# A nanobody against D-aminoacyl-tRNA deacylase

How does a binder hold on to a surface where charged side chains, greasy ones and exposed backbone all lie close together? Charges need partners, nonpolar groups need a fitting cover, and a polar group buried alone gives up water for nothing. That is the problem posed by our site on bacterial D-aminoacyl-tRNA deacylase, an enzyme that removes D-amino acids from tRNA.

The target sequence: MRVIVQRVLSASVASGDESAVHIGPGLLVLSGIAPADDQAALGWMCRKVVNLRIFDDEAGRMNRSVKDIGGEILLVSQFTLYSDVSSGNRPGFSGAAGYDIAKPLFEKFHQMVQQEMERPVATGWYGEHMQVALVNDGPVTLIIDSPTRS

The starting nanobody: QVQLVESGGGLVQTGGSLRLSCAASGRTSNILAMGWFRQAPGKEREFVSSIYWSLGTTFYANSVKGRFTISRDNAKNTVYLQMNSLKAEDTAVYYCAATAYARLGPLKEEDVSYWGQGTQVTVSS

Predicted starting complex, target first:
């Protein structure tokens, strides 16, 4: 499993004629599912995202998680995080799981993040064309891959 | 598009019970909470109850605590409002509401993304 985590002052997602869904201070999390991803990969990533210490404490050091600051999360599916451009300029995405595998796992990941946060986590519309807007706070952007099995 | 369809309204005597249902259909995957508001004639719409869709945490207006119970059936995309010990002041149009916003606490009217058409509840003495 691969995510891009961005610390934001605000973020939003829209699709078609639907009104945009907004969050305030917190995290935008773009997530891609690999074919071999399982409960353990989802669990590890969920705990990592929720407990990531990238918000400032009282002394100005990054020692607080999104949960510690009462922040919001916008979770958006992004299979294109598994792009391969190594042999041409047209990206391949063979590292990403197909729709029928990825959608249920993404939905499970969303529920796990809500459980770990103990509050609702905003999301978009799986598989739809979406417009994502954000104000990155920092900037702070992390690329996180779930561990591979040995 | 999300569509919310209420059912179960009607006429009931004081002290009686009704169970309201609200079925959600369409693009429901981003719904995070559902609940009920009500509007009596000549009054502003007021919060009744809400539930976090996934977590199941419930919230109630003080005027209905102990008498009303909200629940959900995730498999049917449906929320229920069990209304017991009904009073004349419970007479109103009851609106189902759903939100895609990740707010803490009771569902606020300003955060409602989708509304039902409403169902009439009338409590007679």
């Amino acid at each position: 499993m691969r995510v891009i985590v961005q610390r934001v002052l605000s973020a939003s997602v829209a699709s078609g004629d639907e009104s945009a869904v907004h969050i305030g201070p917190g995290l935008l999390v773009l997530s891609g599912i690999a074919p071999a991803d399982d409960q353990a990969a989802l669990g590890w990533m969920c705990r990592k995202v929720v407990n990531l210490r990238i918000f400032d404490d009282e002394a100005g050091r990054m020692n607080r998680s999104v949960k510690d600051i009462g922040g919001e999360i916008l979770l958006v599916s992004q299979f294109t995080l598994y792009s391969d451009v190594s042999s041409g300029n047209r990206p391949g995405f063979s590292g990403a799981a197909g729709y029928d595998i990825a959608k249920p796992l993404f939905e499970k990941f969303h529920q796990m993040v809500q459980q770990e946060m103990e509050r609702p986590v905003a999301t978009g519309w799986y598989g739809e064309h979406m417009q994502v807007a954000l104000v990155n706070d920092g900037p702070v952007t992390l690329i996180i891959d779930s561990p591979t099995r040995s | 598009q999300v569509q919310l369809v209420e059912s179960g309204g009607g006429l009931v005597q004081t002290g009686g019970s009704l169970r309201l249902s609200c079925a959600a259909s369409g693009r429901t995957s981003n719904i995070l909470a559902m609940g009920w508001f009500r509007q009596a004639p000549g009054k502003e719409r007021e919060f009744v109850s809400s539930i976090y869709w996934s977590l199941g945490t419930t919230f109630y207006a003080n005027s209905v605590k102990g008498r009303f119970t909200i629940s959900r059936d995730n498999a049917k995309n449906t929320v229920y409002l069990q209304m017991n010990s009904l009073k004349a002041e419970d007479t109103a149009v009851y609106y189902c509401a759903a939100t895609a916003y990740a707010r803490l606490g009771p569902l606020k009217e300003e955060d409602v993304s989708y509304w039902g058409q409403g169902t009439q509840v009338t409590v007679s003495s």

Every structure and every verdict on binding here comes from computation, and none from experiment. Residues are numbered sequentially along each chain, without an antibody numbering scheme. Each trial modifies the best design so far, which we call the parent sequence.

## CDR1 and the edges of the site

We begin with tyrosine in place of the binder's Arg27 and proline in place of its Leu55. Arg27, in CDR1, forms salt bridges with target Glu18 and Glu128 and lies against Trp125. Leu55, in CDR2, rests on target Gln115, Glu118 and Arg119. The calculation strongly disfavors the pair. Tyr27 still meets Trp125 and hydrogen-bonds to the target backbone at Tyr126, but the salt bridges are gone, and Pro55 finds no lasting contact. Either loss could be responsible.

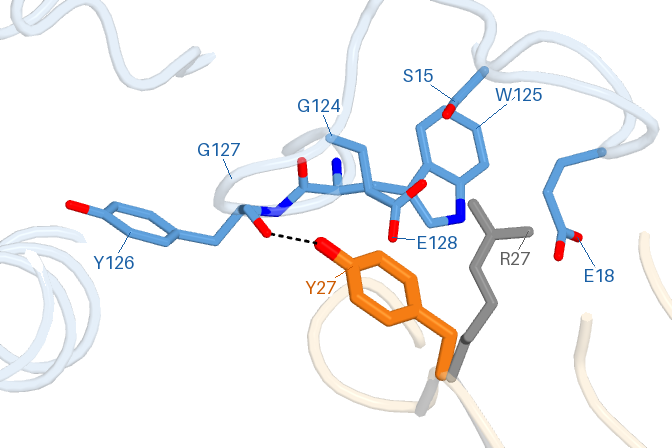
Tyrosine in place of Arg27 near target Glu18, Trp125 and Glu128, with the old side chain gray, the new one orange and target residues blue. Dashes in these pictures mark polar contacts in a single prediction; a bond that most other predictions lack is treated as absent in the text.

Next we put lysine in place of Arg27, that partner of the target's glutamates, and tryptophan in place of Leu32, a CDR1 residue covering target Pro120, Val121 and Ala122. This too is strongly disfavored, and the nanobody cannot be placed reliably. Lysine keeps the charge, so we might suspect the bulky tryptophan, but the trial cannot separate them.

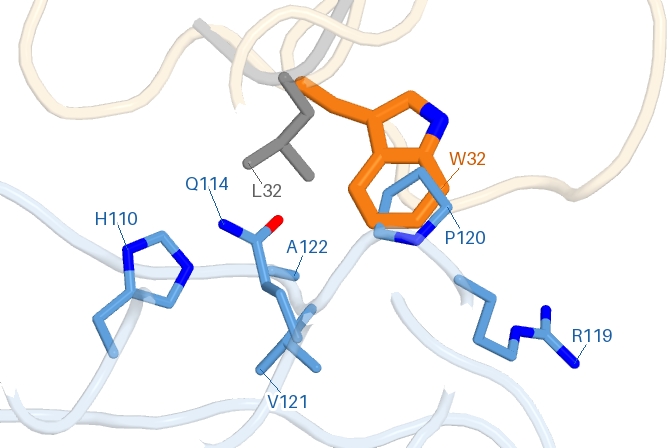
Tryptophan in place of Leu32, laid onto the parent's pose, beside target Pro120, Val121 and Ala122.

## Around the target's Pro120 loop

Now consider phenylalanine in place of Ala102, in CDR3. The alanine nestles against target Pro120, Val121 and Ala122 while its backbone hydrogen-bonds to Arg119. The calculation comes down heavily against the substitution and offers no trustworthy binding geometry. A methyl group so close to the target probably occupies a space too small for a ring.

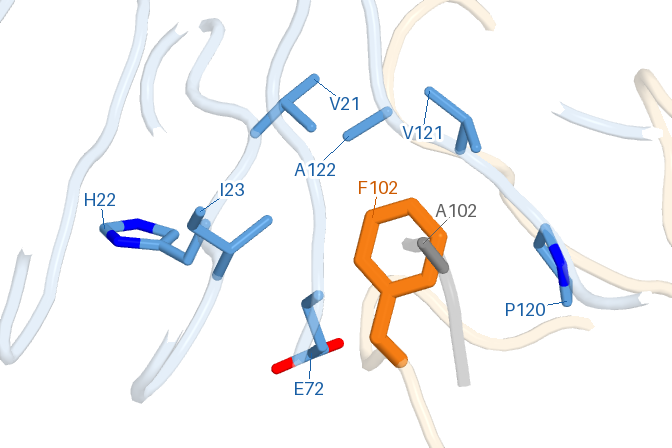
Phenylalanine in place of Ala102, with target Val21, Pro120, Val121 and Ala122.

In CDR2, we try aspartate in place of Ser54, which hydrogen-bonds to Gln111 on a target helix. The substitution is disfavored. Asp54 bonds to target Gln114 instead, and that exchange may not repay the cost of bringing a negative charge toward an already acidic surface.

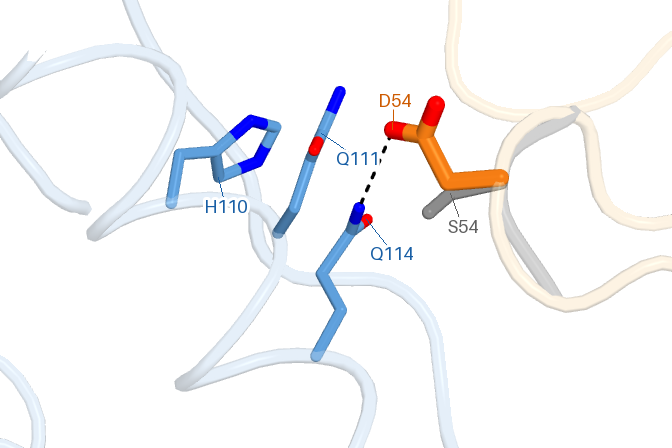
Aspartate in place of Ser54, near target His110, Gln111 and Gln114.

What about tyrosine in place of Leu32, the binder's cover over target Pro120 through Ala122? It is disfavored by a wide margin, and the arrangement of the complex becomes uncertain. With no second substitution to blame, we can infer that an aromatic ring fits poorly here.

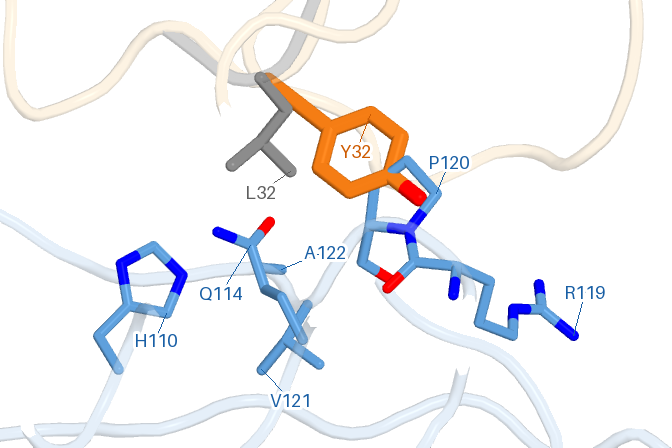
Tyrosine in place of Leu32, laid onto the parent's pose, by target Gln114, Pro120 and Ala122.

We return to CDR3 with tyrosine in place of Ala102, which sits against the same target loop and bonds through its backbone to Arg119. The calculation strongly disfavors it, again without settling on a convincing complex. Tyrosine fares as phenylalanine does, which points to the size they share.

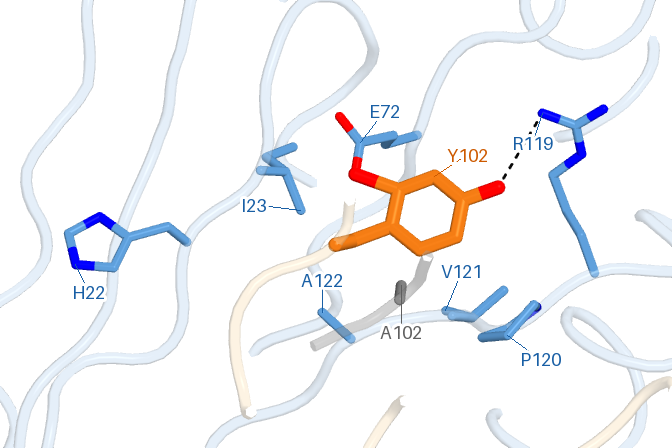
Tyrosine in place of Ala102, among target Glu72, Arg119, Pro120 and Ala122.

The next trial puts histidine in place of Tyr52, a CDR2 residue leaning on target Pro120. The result is heavily disfavored, with no dependable placement to inspect. Aromatic faces often stack well on proline, and the smaller, more polar imidazole may be a poor substitute.

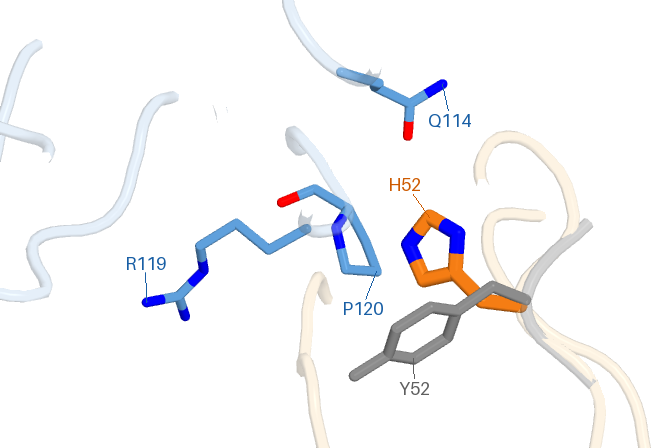
Histidine in place of Tyr52, laid onto the parent's pose, near target Gln114, Arg119 and Pro120.

Two leucines change together now: threonine in place of Leu55, which contacts target Gln115, Glu118 and Arg119, and tyrosine in place of Leu104, a CDR3 residue also lying on Arg119. The calculation disfavors the combination. Thr55 only grazes Glu118 and Arg119, while Tyr104 contacts target Arg119 and Gly70 and hydrogen-bonds to the backbone of Gly71.

The whole nanobody shifts. Its Asn30 and Ala100 gain contacts around target Ser19 to His22, but its Ala102 loses the backbone bond to Arg119, and its Leu32 and Asn30 leave Val121 and Thr123. A loosened hold on that loop may explain the result, though we cannot assign it to either substitution.

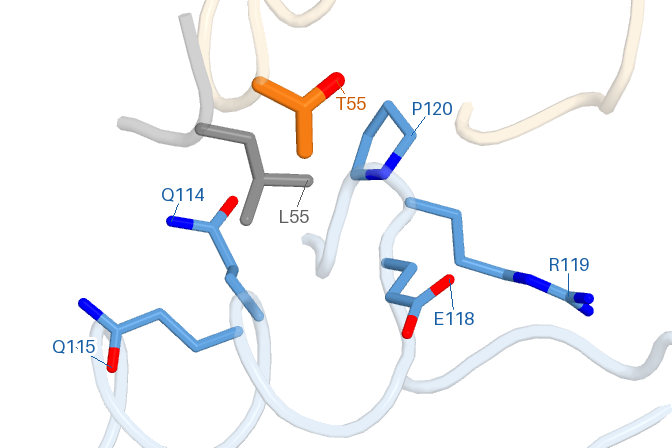
Threonine in place of Leu55, beside target Gln115, Glu118 and Arg119.

Suppose we keep the size and change the shape, with isoleucine in place of Leu32, over target Pro120, Val121 and Ala122. This is disfavored. Ile32 reaches only Pro120. Binder Ser29 gains a hydrogen bond to target Trp125, but binder Arg27, Asn30 and Leu55 lose their packing against Trp125, Thr123 and Gln115, respectively. The new shape seems to unsettle other parts of the interface.

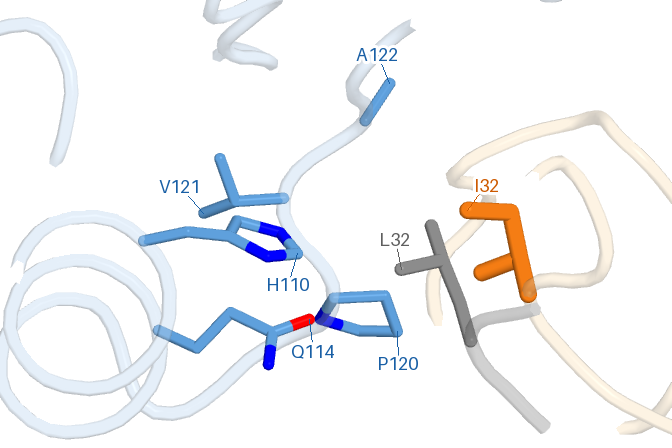
Isoleucine in place of Leu32, with target Pro120, Val121 and Ala122.

## CDR3 and CDR1 on the target's loops and strands

Here we put asparagine in place of Arg103 and tryptophan in place of Leu104. The arginine forms a salt bridge with Glu72 on a target strand, and the leucine lies along target Arg119. The pair is strongly disfavored by the calculation and yields no credible pose. Lost charge, added bulk or both could be the cause.

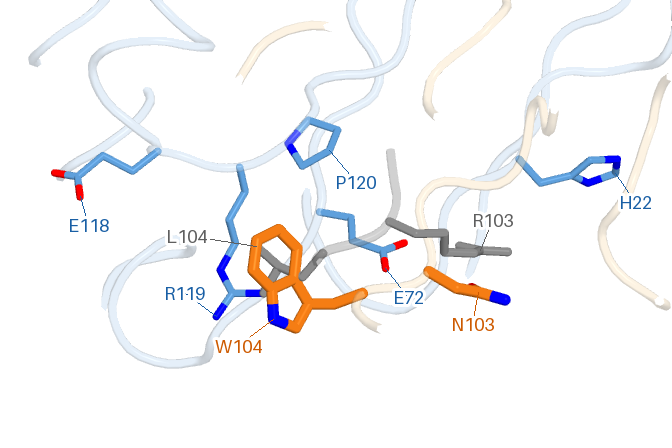
Asparagine in place of Arg103 and tryptophan in place of Leu104, near target Glu72 and Arg119.

Back in CDR1, we try valine in place of Leu32, the residue spanning target Pro120 to Ala122. The calculation favors it, and this variant becomes the parent sequence. Val32 touches only Pro120, as isoleucine does, so the contacts alone do not explain the gain. Perhaps being a carbon smaller lets it cover the proline without disturbing its surroundings.

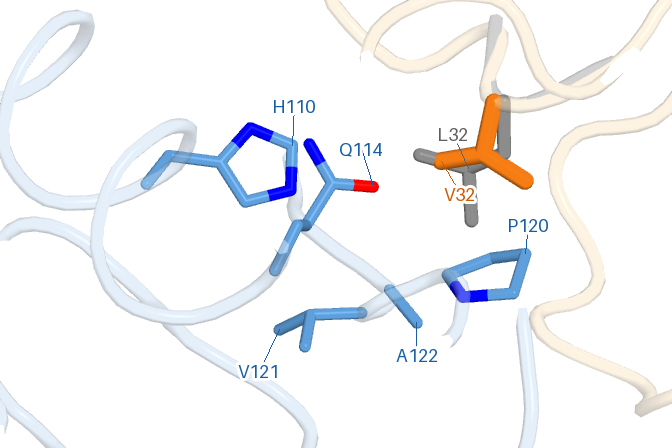
Valine in place of Leu32, facing target Pro120, Val121 and Ala122.

On this new parent, we test tryptophan in place of Leu104 alone, where the leucine meets target Arg119. It is strongly disfavored, and the model cannot seat the nanobody with confidence. Tryptophan can stack on arginine in principle, but here it appears too large to fit.

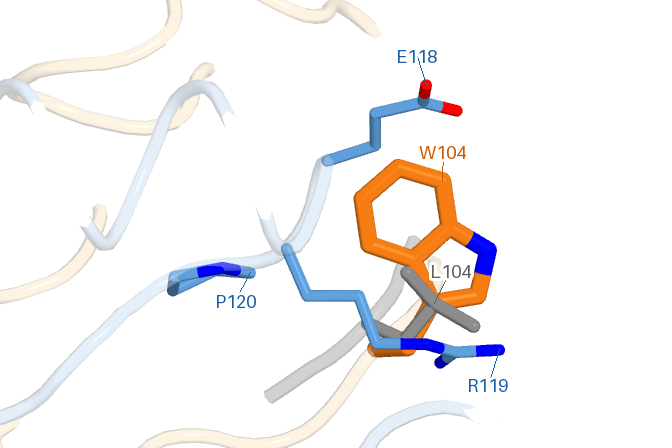
Tryptophan in place of Leu104, by target Glu118, Arg119 and Pro120.

Then comes leucine in place of Arg103, the salt-bridge partner of target Glu72. The calculation disfavors this just as sharply, leaving the binding mode unresolved. A plausible reading is that a hydrocarbon deprives the glutamate of its counter-charge and offers no polar contact in return.

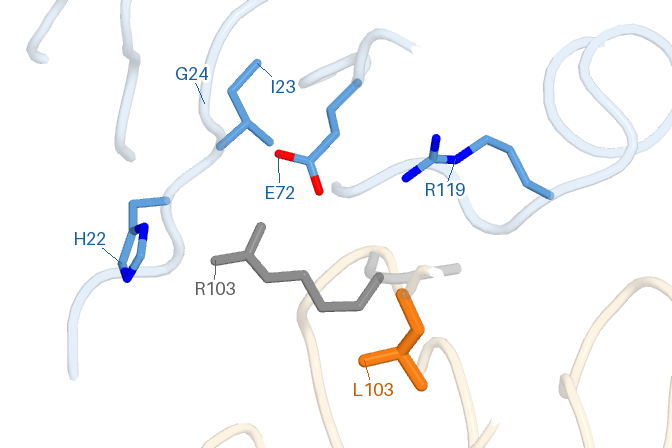
Leucine in place of Arg103, laid onto the parent's pose, near target His22, Glu72 and Arg119.

Now we introduce arginine in place of Ala100 and lysine in place of Leu104. The alanine, in CDR3, only brushes target Val21 and Ala122, while the leucine rests on Arg119. Together they are favored, and both pass into the parent sequence. Arg100 hydrogen-bonds to the backbone of target Ser19 and lies against Val21 and Trp125, and Lys104 keeps the contact with Arg119.

Elsewhere, binder Tyr52 and Arg103 gain packing against target Arg119 and Glu72, while Arg27 loses its packing against Glu18. Arg100 appears to fill unused space, but neither substitution is tested alone, so the credit stays with the pair.

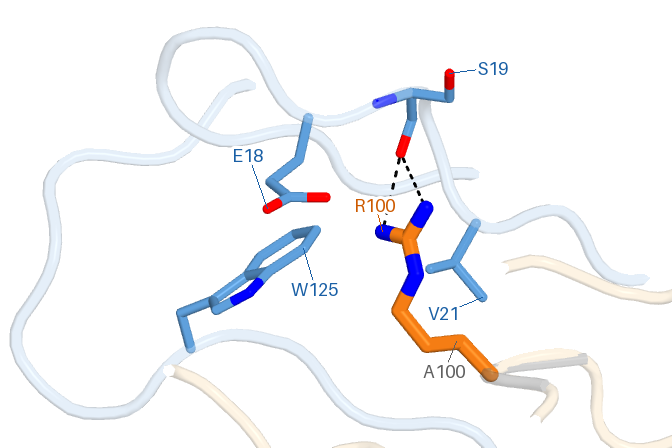
Arginine in place of Ala100, with target Glu18, Ser19, Val21 and Trp125.

Next door, we put serine in place of Tyr101, which hydrogen-bonds to the backbone of target Ala20 and packs against Val21 and His22. The substitution is favored by the calculation and is carried forward. Yet Ser101 merely skims target Pro120. Binder Ala102 loses contact with that proline, and Arg103 gives up its packing on target Glu72 and a hydrogen bond to the His22 backbone. These losses cannot account for an improvement; relief of crowding in CDR3 is only a guess.

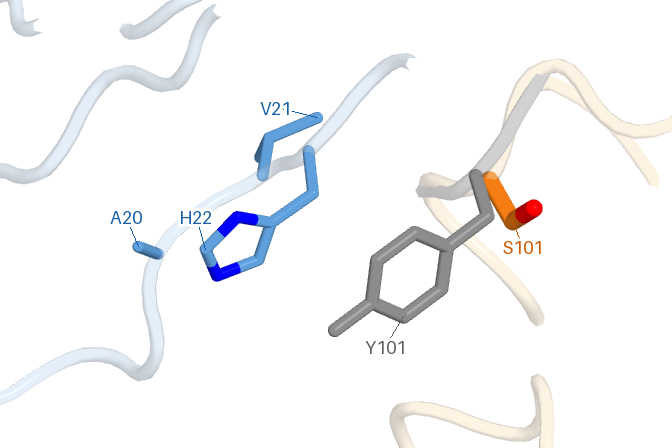
Serine in place of Tyr101, beside target Ala20, Val21 and His22.

We follow with lysine in place of Arg100. In the current parent, this arginine forms a salt bridge with target Glu18 as well as its contacts with Ser19, Val21 and Trp125. The calculation shows no real preference, so arginine stays. Lys100 keeps the salt bridge, the backbone bond and the Val21 contact, losing Trp125 but adding a hydrogen bond to Ser19. Either long, positive side chain seems to serve.

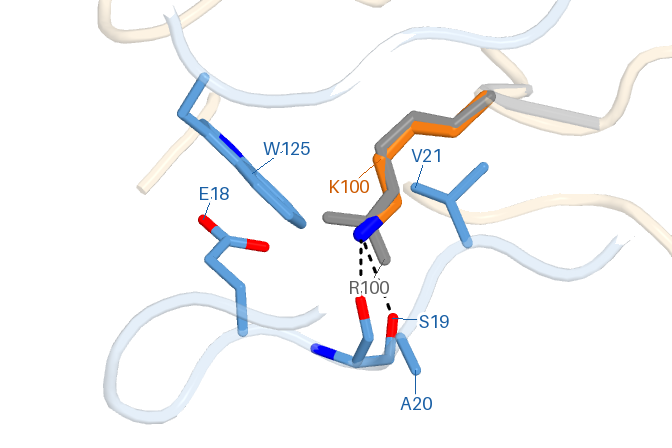
Lysine in place of Arg100, near target Glu18, Ser19, Val21 and Trp125.

In CDR1, we try serine in place of Val32, which sits on target Pro120. This is strongly disfavored. Ser32 hardly reaches the proline, suggesting that the position needs enough nonpolar surface to cover that ring.

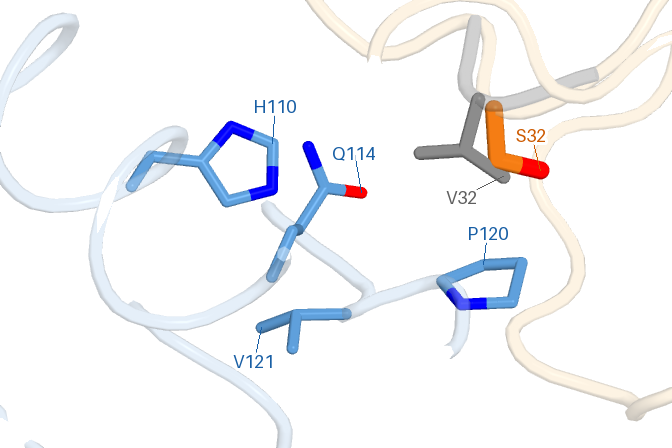
Serine in place of Val32, with target Gln114, Pro120 and Val121.

## The interface as a whole

The best design carries Val32, Arg100, Ser101 and Lys104. The calculation favors it strongly over the starting nanobody, and its interface is predicted with confidence.

Its sequence: QVQLVESGGGLVQTGGSLRLSCAASGRTSNIVAMGWFRQAPGKEREFVSSIYWSLGTTFYANSVKGRFTISRDNAKNTVYLQMNSLKAEDTAVYYCAATRSARKGPLKEEDVSYWGQGTQVTVSS

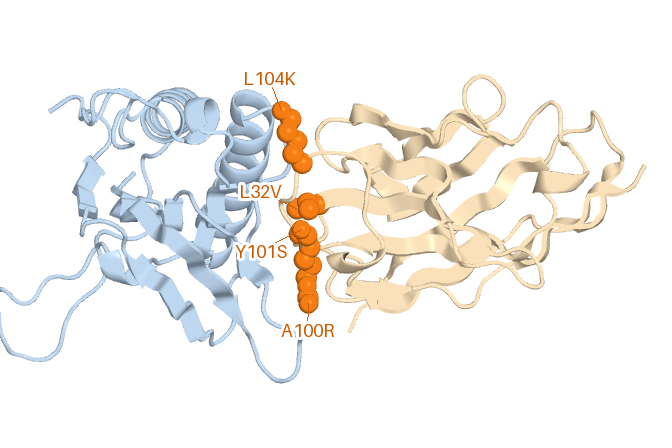
The final complex, with the target pale blue, the binder pale orange and side chains that differ from the start as orange spheres.

So what do the predictions favor? At the center, they favor a close fit around the target's Arg119 to Ala122. Binder Tyr52 and Val32 cover Pro120, while a small Ala102 meets Val121 and Ala122 and bonds through its backbone to Arg119. Leu55 and Lys104 lay aliphatic chains against that arginine, though both positions are informed partly by paired substitutions.

At the acidic edge, the favored design supplies positive charge. Binder Arg27 pairs with target Glu18 and Glu128, and either arginine or lysine at position 100 reaches Glu18 and the Ser19 backbone. Binder Gln1 and Tyr114 add hydrogen bonds to Glu18. Serine is preferred to tyrosine at position 101, and Arg103 is worth keeping, although its salt bridge to target Glu72 is not among the final modelled contacts.

The predictions warn against aromatic rings at binder positions 32 and 102, isoleucine or serine at 32, histidine at 52, aspartate at 54, leucine at 103 and tryptophan at 104. For predicted binding to this target, the best guide is a compact, well-fitted center with long, positive side chains reaching the glutamates beside it.